Reshaping a minibinder against a helix-turn-helix protein

The target was a helix-turn-helix type 11 domain-containing protein from Anaerolineaceae, and the sequence used may represent just one domain of it.

Target sequence: MDKTNKTEPAVGGGGQGLRTRGSVRYLDYTLVNILRQLPAGEKISMTDLAAARGCSERELRARIEALRRAGYPILSSTAKGGSGYWLDPAPEAVKQWKARTVRRAVKIIGLANAVQLELWDGDDEHNLDN

The binder was a helical miniprotein of 90 residues.

Starting sequence: MSEIEELVDELIKKALENVDDPKVRGIILDAVNDIAGGGEDPEEAVKHAKKDIEILKKVLKEYPEKLSRKTRELMEDVIKALEKLIKKYE

Folding the sequences together gives this model.
């Protein structure tokens, strides 16, 4: 907040702090990947997830909140039977976050030079899945 | 797309499997996230990638005996991926 010299529209800052961009906070996609790798039915505690990611628990909570606001279906339990985080395995939730992952990949391809990495819909005809 | 997504997944798995120090793992995963999320703003992506490379090289130089061979190899792979990102945009 203090310097906000990164401007809101861009991914700001270095990789060590939470970055601010436009209306959406810096999104830590590696957390989604870590949670996706959990065995079915398993949860990961806040402490263990922070250690796996290599960040503080405070920073982890901020990054999870940003992902939730962006629509990633990260669930958590605070009750007995084990607190922790996991991705909602429900088919609708999986469909939603996979759609977001595809959108992100399209942006990455655009940055990597469309000449080198053709968009998956680069055919003249729409080749969208039926 | 599947190439970049598969690369990112592999880098994350290696970081989780081979990097014992959480601070070093965090540095690596910050860099991997910049590879994964570089689609938002090309200029900021290149800027972050350059900074990530500087940090990774500094750690490699300052921690040679604390880093396992697999950790060093992973860091070098991440640097190469960041260099490719920079080269393709510049």
């Amino acid at each position: 907040m203090d310097k906000t010299n990164k401007t809101e529209p861009a991914v700001g800052g270095g990789g060590q702090g939470l970055r601010t961009r436009g209306s959406v906070r810096y999104l830590d996609y590696t957390l989604v990947n870590i949670l996706r790798q959990l065995p079915a039915g398993e949860k990961i505690s806040m402490t263990d997830l922070a250690a796996a990611r290599g960040c503080s628990e405070r920073e982890l909570r901020a990054r999870i909140e940003a992902l939730r606001r962006a629509g990633y279906p990260i669930l958590s339990s605070t009750a007995k039977g084990g607190s922790g985080y996991w991705l909602d395995p429900a088919p609708e939730a999986v469909k939603q976050w996979k759609a977001r992952t595809v959108r992100r990949a399209v942006k990455i391809i655009g940055l990597a030079n469309a000449v080198q990495l053709e968009l998956w819909d680069g055919d003249d005809e729409h080749n969208l899945d039926n | 797309m599947s190439e970049i997504e598969e690369l990112v997944d592999e880098l994350i798995k290696k970081a989780l499997e081979n990097v014992d120090d959480p601070k070093v793992r965090g540095i690596i995963l910050d860099a991997v996230n910049d590879i994964a999320g570089g689609g938002e703003d090309p200029e900021e992506a290149v800027k972050h990638a350059k900074k990530d490379i500087e940090i990774l090289k500094k750690v490699l130089k300052e921690y040679p005996e604390k880093l396992s061979r697999k950790t060093r190899e992973l860091m070098e792979d991440v640097i190469k991926a960041l260099e490719k990102l920079i080269k393709k945009y510049e």

The site on the target comprised a loop from Arg25 to Asp28, the following helix from Tyr29 to Gln37, and a neighbouring patch including Ala51, Ala52, Arg53 and Arg63. All structures and changes in binding described here came from computation, not experiment.

In the starting model, the binder's first helix laid Ile12 and Leu16 against the target, while its Asp9 formed a salt bridge with target Arg36. The second helix placed Leu29 and Asp30 at target Arg53 and Asn33 beside the loop. Each mutant was made from the running best, initially this design, and compared with it.

The first mutant changed isoleucine 4 to glutamine and asparagine 33 to leucine, and it ranked far worse. No reliable binding arrangement emerged. Binder Ile4 had packed against target Ile108, and binder Asn33 had hydrogen-bonded to target Tyr26 and the backbone of Leu27 and Tyr29. A leucine side chain cannot make those bonds, a plausible cause, although the two replacements were not tested separately.

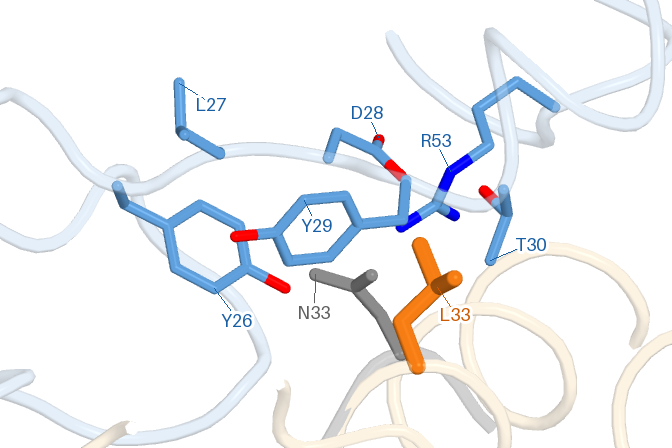
Asparagine 33 to leucine, overlaid on the earlier pose near target Tyr26 to Thr30, with the old side chain gray, the new one orange and target residues blue. In every panel, a dashed line is a polar contact in that particular model; the description keeps to bonds found in a majority of the models.

Changing alanine 45 to valine, in the third helix, gave a mutant that ranked worse. Neither side chain touched the target consistently, yet the binder shifted and its Asp9 lost a hydrogen bond to target Asn33. The extra bulk may have disturbed the binder's own packing.

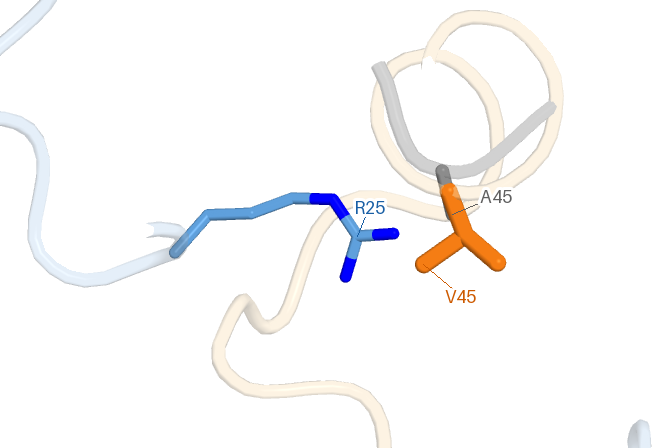
Alanine 45 to valine near target Arg25, with the old binder overlaid on the new pose.

Alanine 45 to leucine also ranked worse. This position again had no lasting target contact, and the binder moved, gaining a salt bridge between its Glu40 and target Arg25. Since both larger residues fared worse, a small side chain seemed to suit the position.

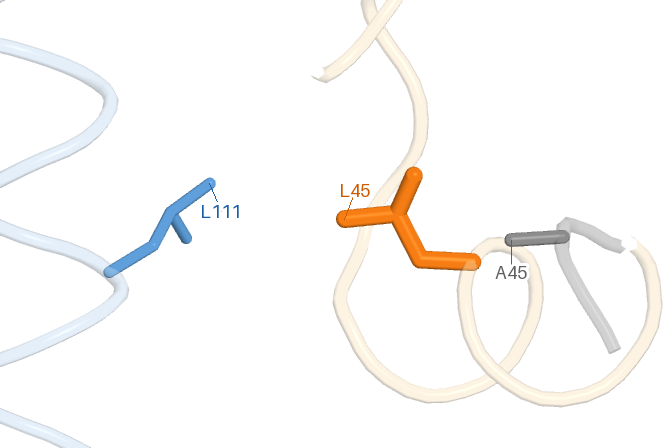
Alanine 45 to leucine, shown with target Leu111.

A mutant combining isoleucine 35 to methionine with glutamate 40 to lysine ranked far worse and could not be placed on the target with confidence. Binder Ile35 had made no regular contact, whereas Glu40 had paired with target Lys107. Reversing that charge could have caused repulsion, but the flexible methionine might equally have unsettled the binder's fold.

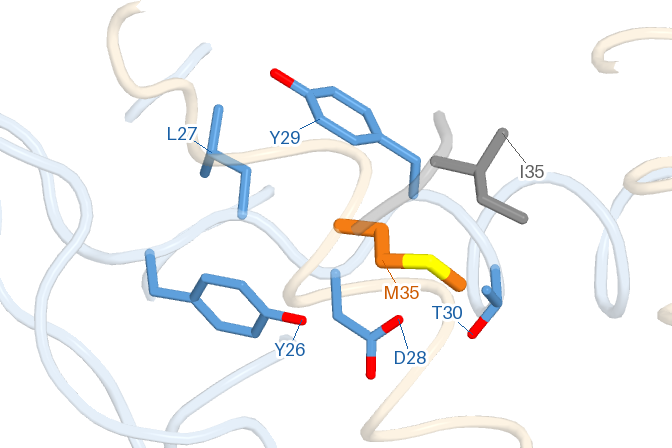
Isoleucine 35 to methionine, overlaid on the earlier pose near target Tyr26 to Thr30.

With glutamate 3 changed to methionine, the design ranked far worse, and its position on the target became uncertain. Glu3, near the start of the binder's first helix, had no persistent partner on the target, so the contacts did not explain the result.

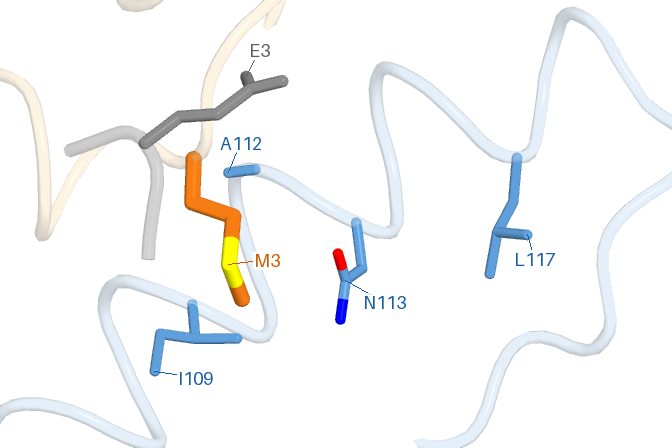
Glutamate 3 to methionine, shown with target Ile109, Ala112, Asn113 and Leu117.

Replacing leucine 16 with glycine ranked worse. The leucine had covered target Ile34 and Ala52, and glycine kept neither contact. As the binder shifted, its Glu40 found target Arg104 and its Ile4 left target Ile108. Glycine probably cost both hydrophobic burial and some helix stability.

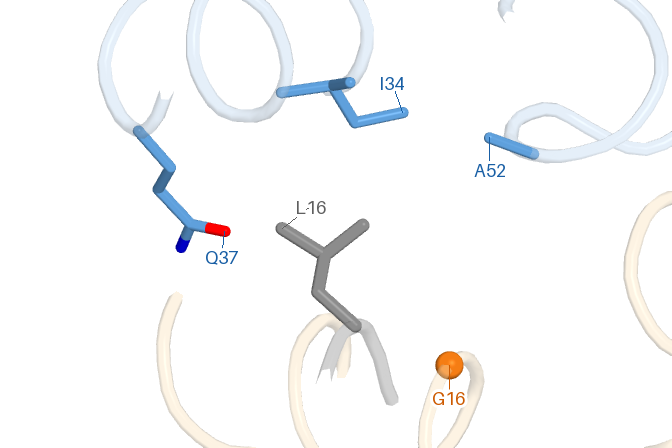
Leucine 16 to glycine, shown with target Ile34, Gln37 and Ala52.

The mutant carrying leucine 29 to arginine ranked far worse, with no convincing model of the complex. Binder Leu29 had rested against target Arg53, whose side chain has a nonpolar stem beneath its charged tip. Another arginine there would likely have set two positive charges side by side.

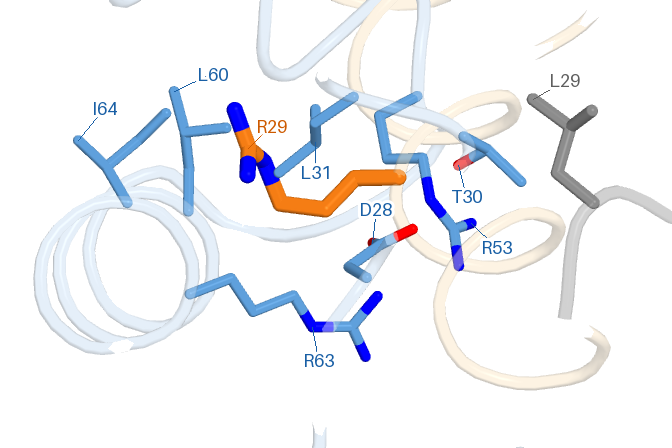
Leucine 29 to arginine, overlaid on the earlier pose near target Thr30, Arg53 and Arg63.

Glutamate 40 to isoleucine ranked about the same and was not kept. The salt bridge to target Lys107 gave way to a glancing contact with Ile108, and binder Ile4 lost its own contact with that residue as the pose moved. Neither original interaction therefore appeared essential.

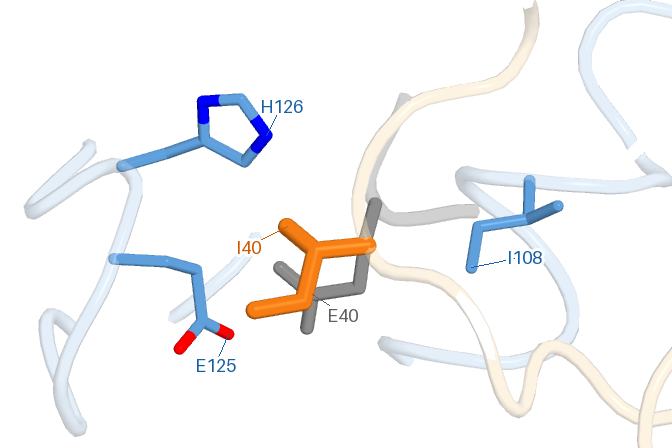
Glutamate 40 to isoleucine near target Ile108, Glu125 and His126, with the old binder overlaid on the new pose.

When isoleucine 12 became serine, the mutant ranked far worse. The isoleucine had packed against target Thr30 and Asn33, which serine only grazed. The binder also shifted, separating its Ile4 from target Ile108. Serine was probably too small and polar to cover this face of the target helix.

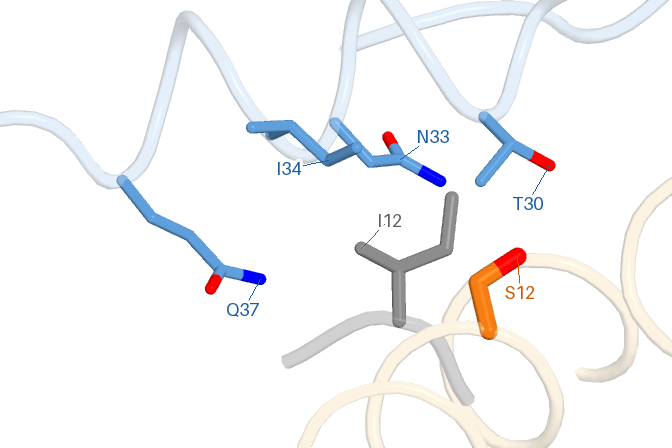
Isoleucine 12 to serine, shown with target Thr30, Asn33, Ile34 and Gln37.

Methionine 1 to isoleucine together with leucine 29 to valine ranked far worse, leaving no dependable pose. Binder Met1 had no stable target contact, so suspicion fell on the shorter valine, which might not reach target Arg53 as leucine had. The pairing left that unproven.

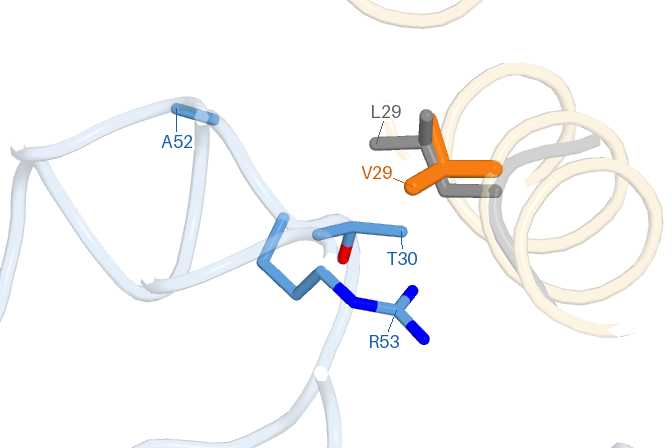
Leucine 29 to valine, overlaid on the earlier pose near target Thr30, Ala52 and Arg53.

Aspartate 52 to glutamine, in the third helix, ranked far worse. The aspartate had not engaged the target steadily, yet the mutant had no well-defined binding position. No interface contact accounted for this.

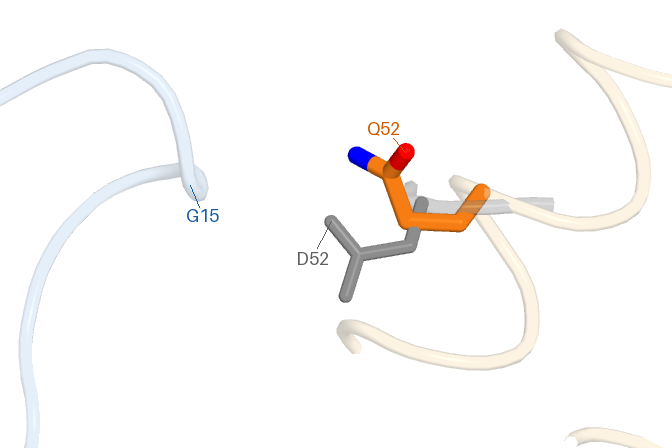
Aspartate 52 to glutamine, overlaid on the earlier pose near target Gly15.

Exchanging valine 8 for asparagine ranked far worse, and the modelled complex was again unreliable. Binder Val8 had no consistent target contact either. Asparagine is polar and a poor helix former, so it may have weakened the first helix, which carried Asp9, Ile12 and Leu16.

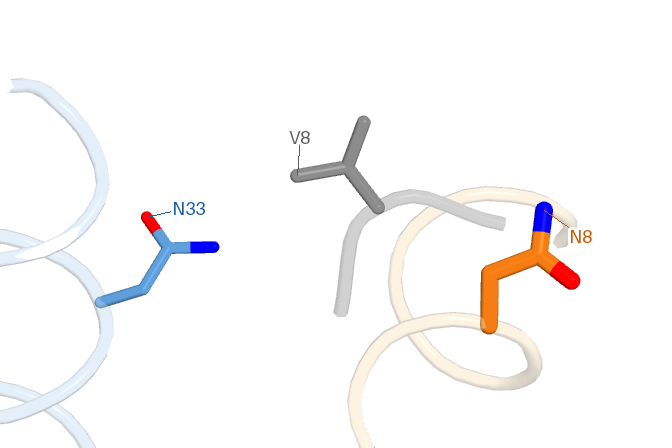
Valine 8 to asparagine, overlaid on the earlier pose near target Asn33.

Changing glycine 37 to histidine, in the second helix, ranked better. Glycine had only brushed target Tyr29, whereas histidine packed against Tyr26, Leu27 and Tyr29 and hydrogen-bonded to the Leu27 backbone. In the shifted pose, binder His48 also met target Tyr26, while Ile4 left target Ile108. A ring with polar nitrogens apparently suited a loop offering both aromatic surfaces and exposed backbone. This mutant became the running best.

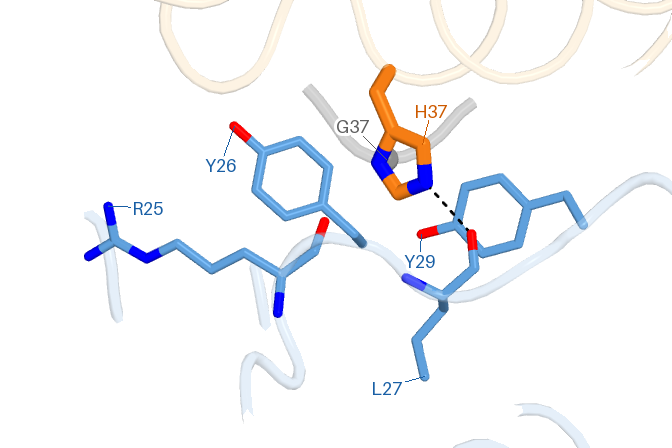
Glycine 37 to histidine, shown with target Arg25, Tyr26, Leu27 and Tyr29.

On that new background, histidine 37 to alanine ranked worse. The pose moved, and alanine still touched both target tyrosines but lost the packing and hydrogen bond with Leu27. This suggested that histidine contributed through its reach and polarity, beyond simply replacing a flexible glycine. His37 stayed.

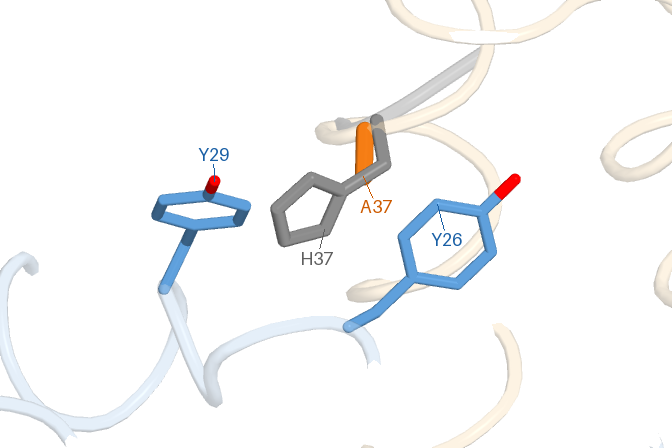
Histidine 37 to alanine near target Tyr26 and Tyr29, with the old binder overlaid on the new pose.

The mutant with leucine 16 changed to phenylalanine ranked worse. The ring still packed against target Ile34 and Ala52, but the binder moved and its Asp9 lost the salt bridge to target Arg36. Taken with the glycine result, this pointed to a patch that preferred a medium-sized hydrophobic residue.

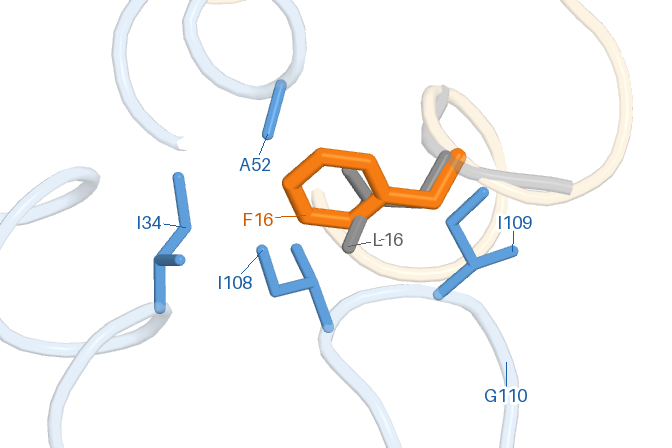
Leucine 16 to phenylalanine near target Ile34, Ala52 and Ile108, with the old binder overlaid on the new pose.

Pairing leucine 29 to valine with lysine 51 to leucine ranked far worse and yielded no trustworthy pose. In the running best, binder Leu29 had contacted target Thr30 and Arg53, while Lys51 had no steady partner there. Valine 29 had now appeared in two poorly ranked pairs, strengthening the suspicion without isolating it.

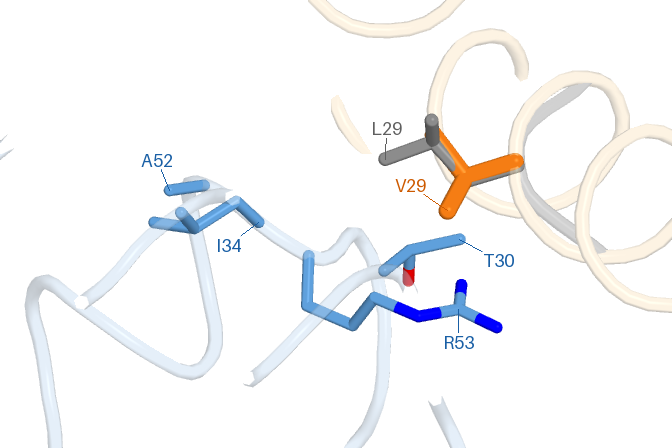
Leucine 29 to valine, overlaid on the earlier pose near target Thr30, Ile34, Ala52 and Arg53.

Isoleucine 12 to valine combined with aspartate 34 to alanine ranked better. Unlike serine, valine preserved the packing against target Thr30 and Asn33. Binder Asp34 had paired with target Arg19 at the start but had no steady contact in the running best, and the new alanine hydrogen-bonded through its backbone to target Tyr26.

As the binder shifted, its Gly26 backbone bonded to target Arg53, its Val32 packed on Thr30 and its Ala36 on Tyr29, while its Leu29 left Thr30. Smaller side chains may have let the helices settle more snugly, though neither replacement could be credited alone. Both were carried into the new running best.

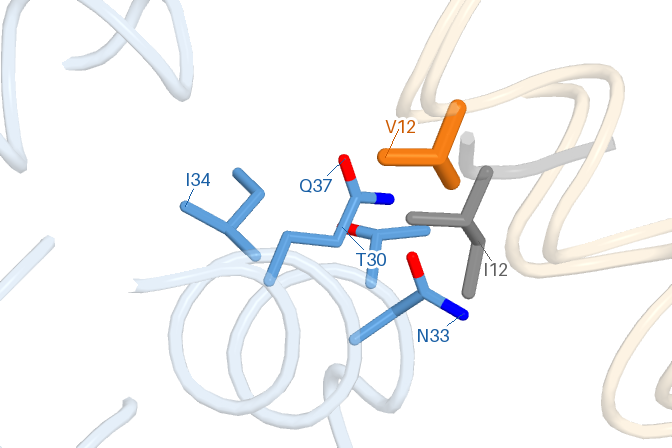
Isoleucine 12 to valine, shown with target Thr30, Asn33, Ile34 and Gln37.

Lysine 70 to alanine, in the fourth helix, ranked about the same and was not adopted. Neither residue contacted the target steadily. The pose shifted and binder Leu16 lost contact with target Ile34, with no clear effect on predicted binding.

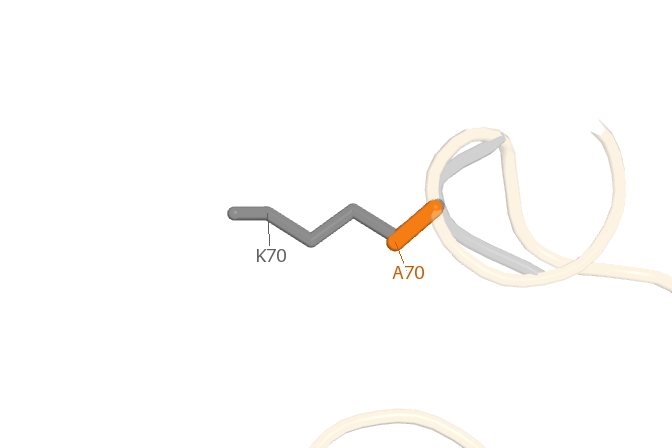
Lysine 70 to alanine, with the old binder overlaid on the new pose and no target residue close enough to draw.

The best design overall thus carried isoleucine 12 to valine, aspartate 34 to alanine and glycine 37 to histidine. It ranked far better than the start, with a confidently predicted interface.

Final sequence: MSEIEELVDELVKKALENVDDPKVRGIILDAVNAIAHGGEDPEEAVKHAKKDIEILKKVLKEYPEKLSRKTRELMEDVIKALEKLIKKYE

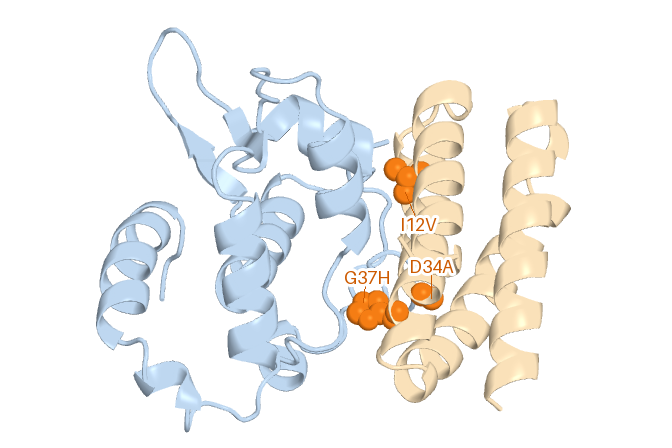
The final complex, with the target pale blue, the binder pale orange and the side chains that differ from the start as orange spheres.

The predictions favored a binder that gripped the target's tyrosine-bearing loop, with histidine at 37 supplying a ring and a hydrogen bond, and asparagine at 33 bonding to the backbone. They favored aliphatic side chains of modest size along the interface: valine or isoleucine at 12 against target Thr30 and Asn33, leucine at 16 against Ile34 and Ala52, and leucine at 29 against Arg53. Alanine at 34 was favored in combination with valine at 12. Binder Asp9 and Asp30 complemented target Arg36, Arg53 and Arg63, although neither aspartate was varied.

The predictions argued against serine at binder position 12, glycine or phenylalanine at 16, arginine and possibly valine at 29, and extra bulk at 45. Contacts with target Lys107 and Ile108 appeared dispensable. They also favored leaving binder Glu3, Val8 and Asp52 alone, since the replacements tried there ranked far worse even though none of those residues steadily touched the target.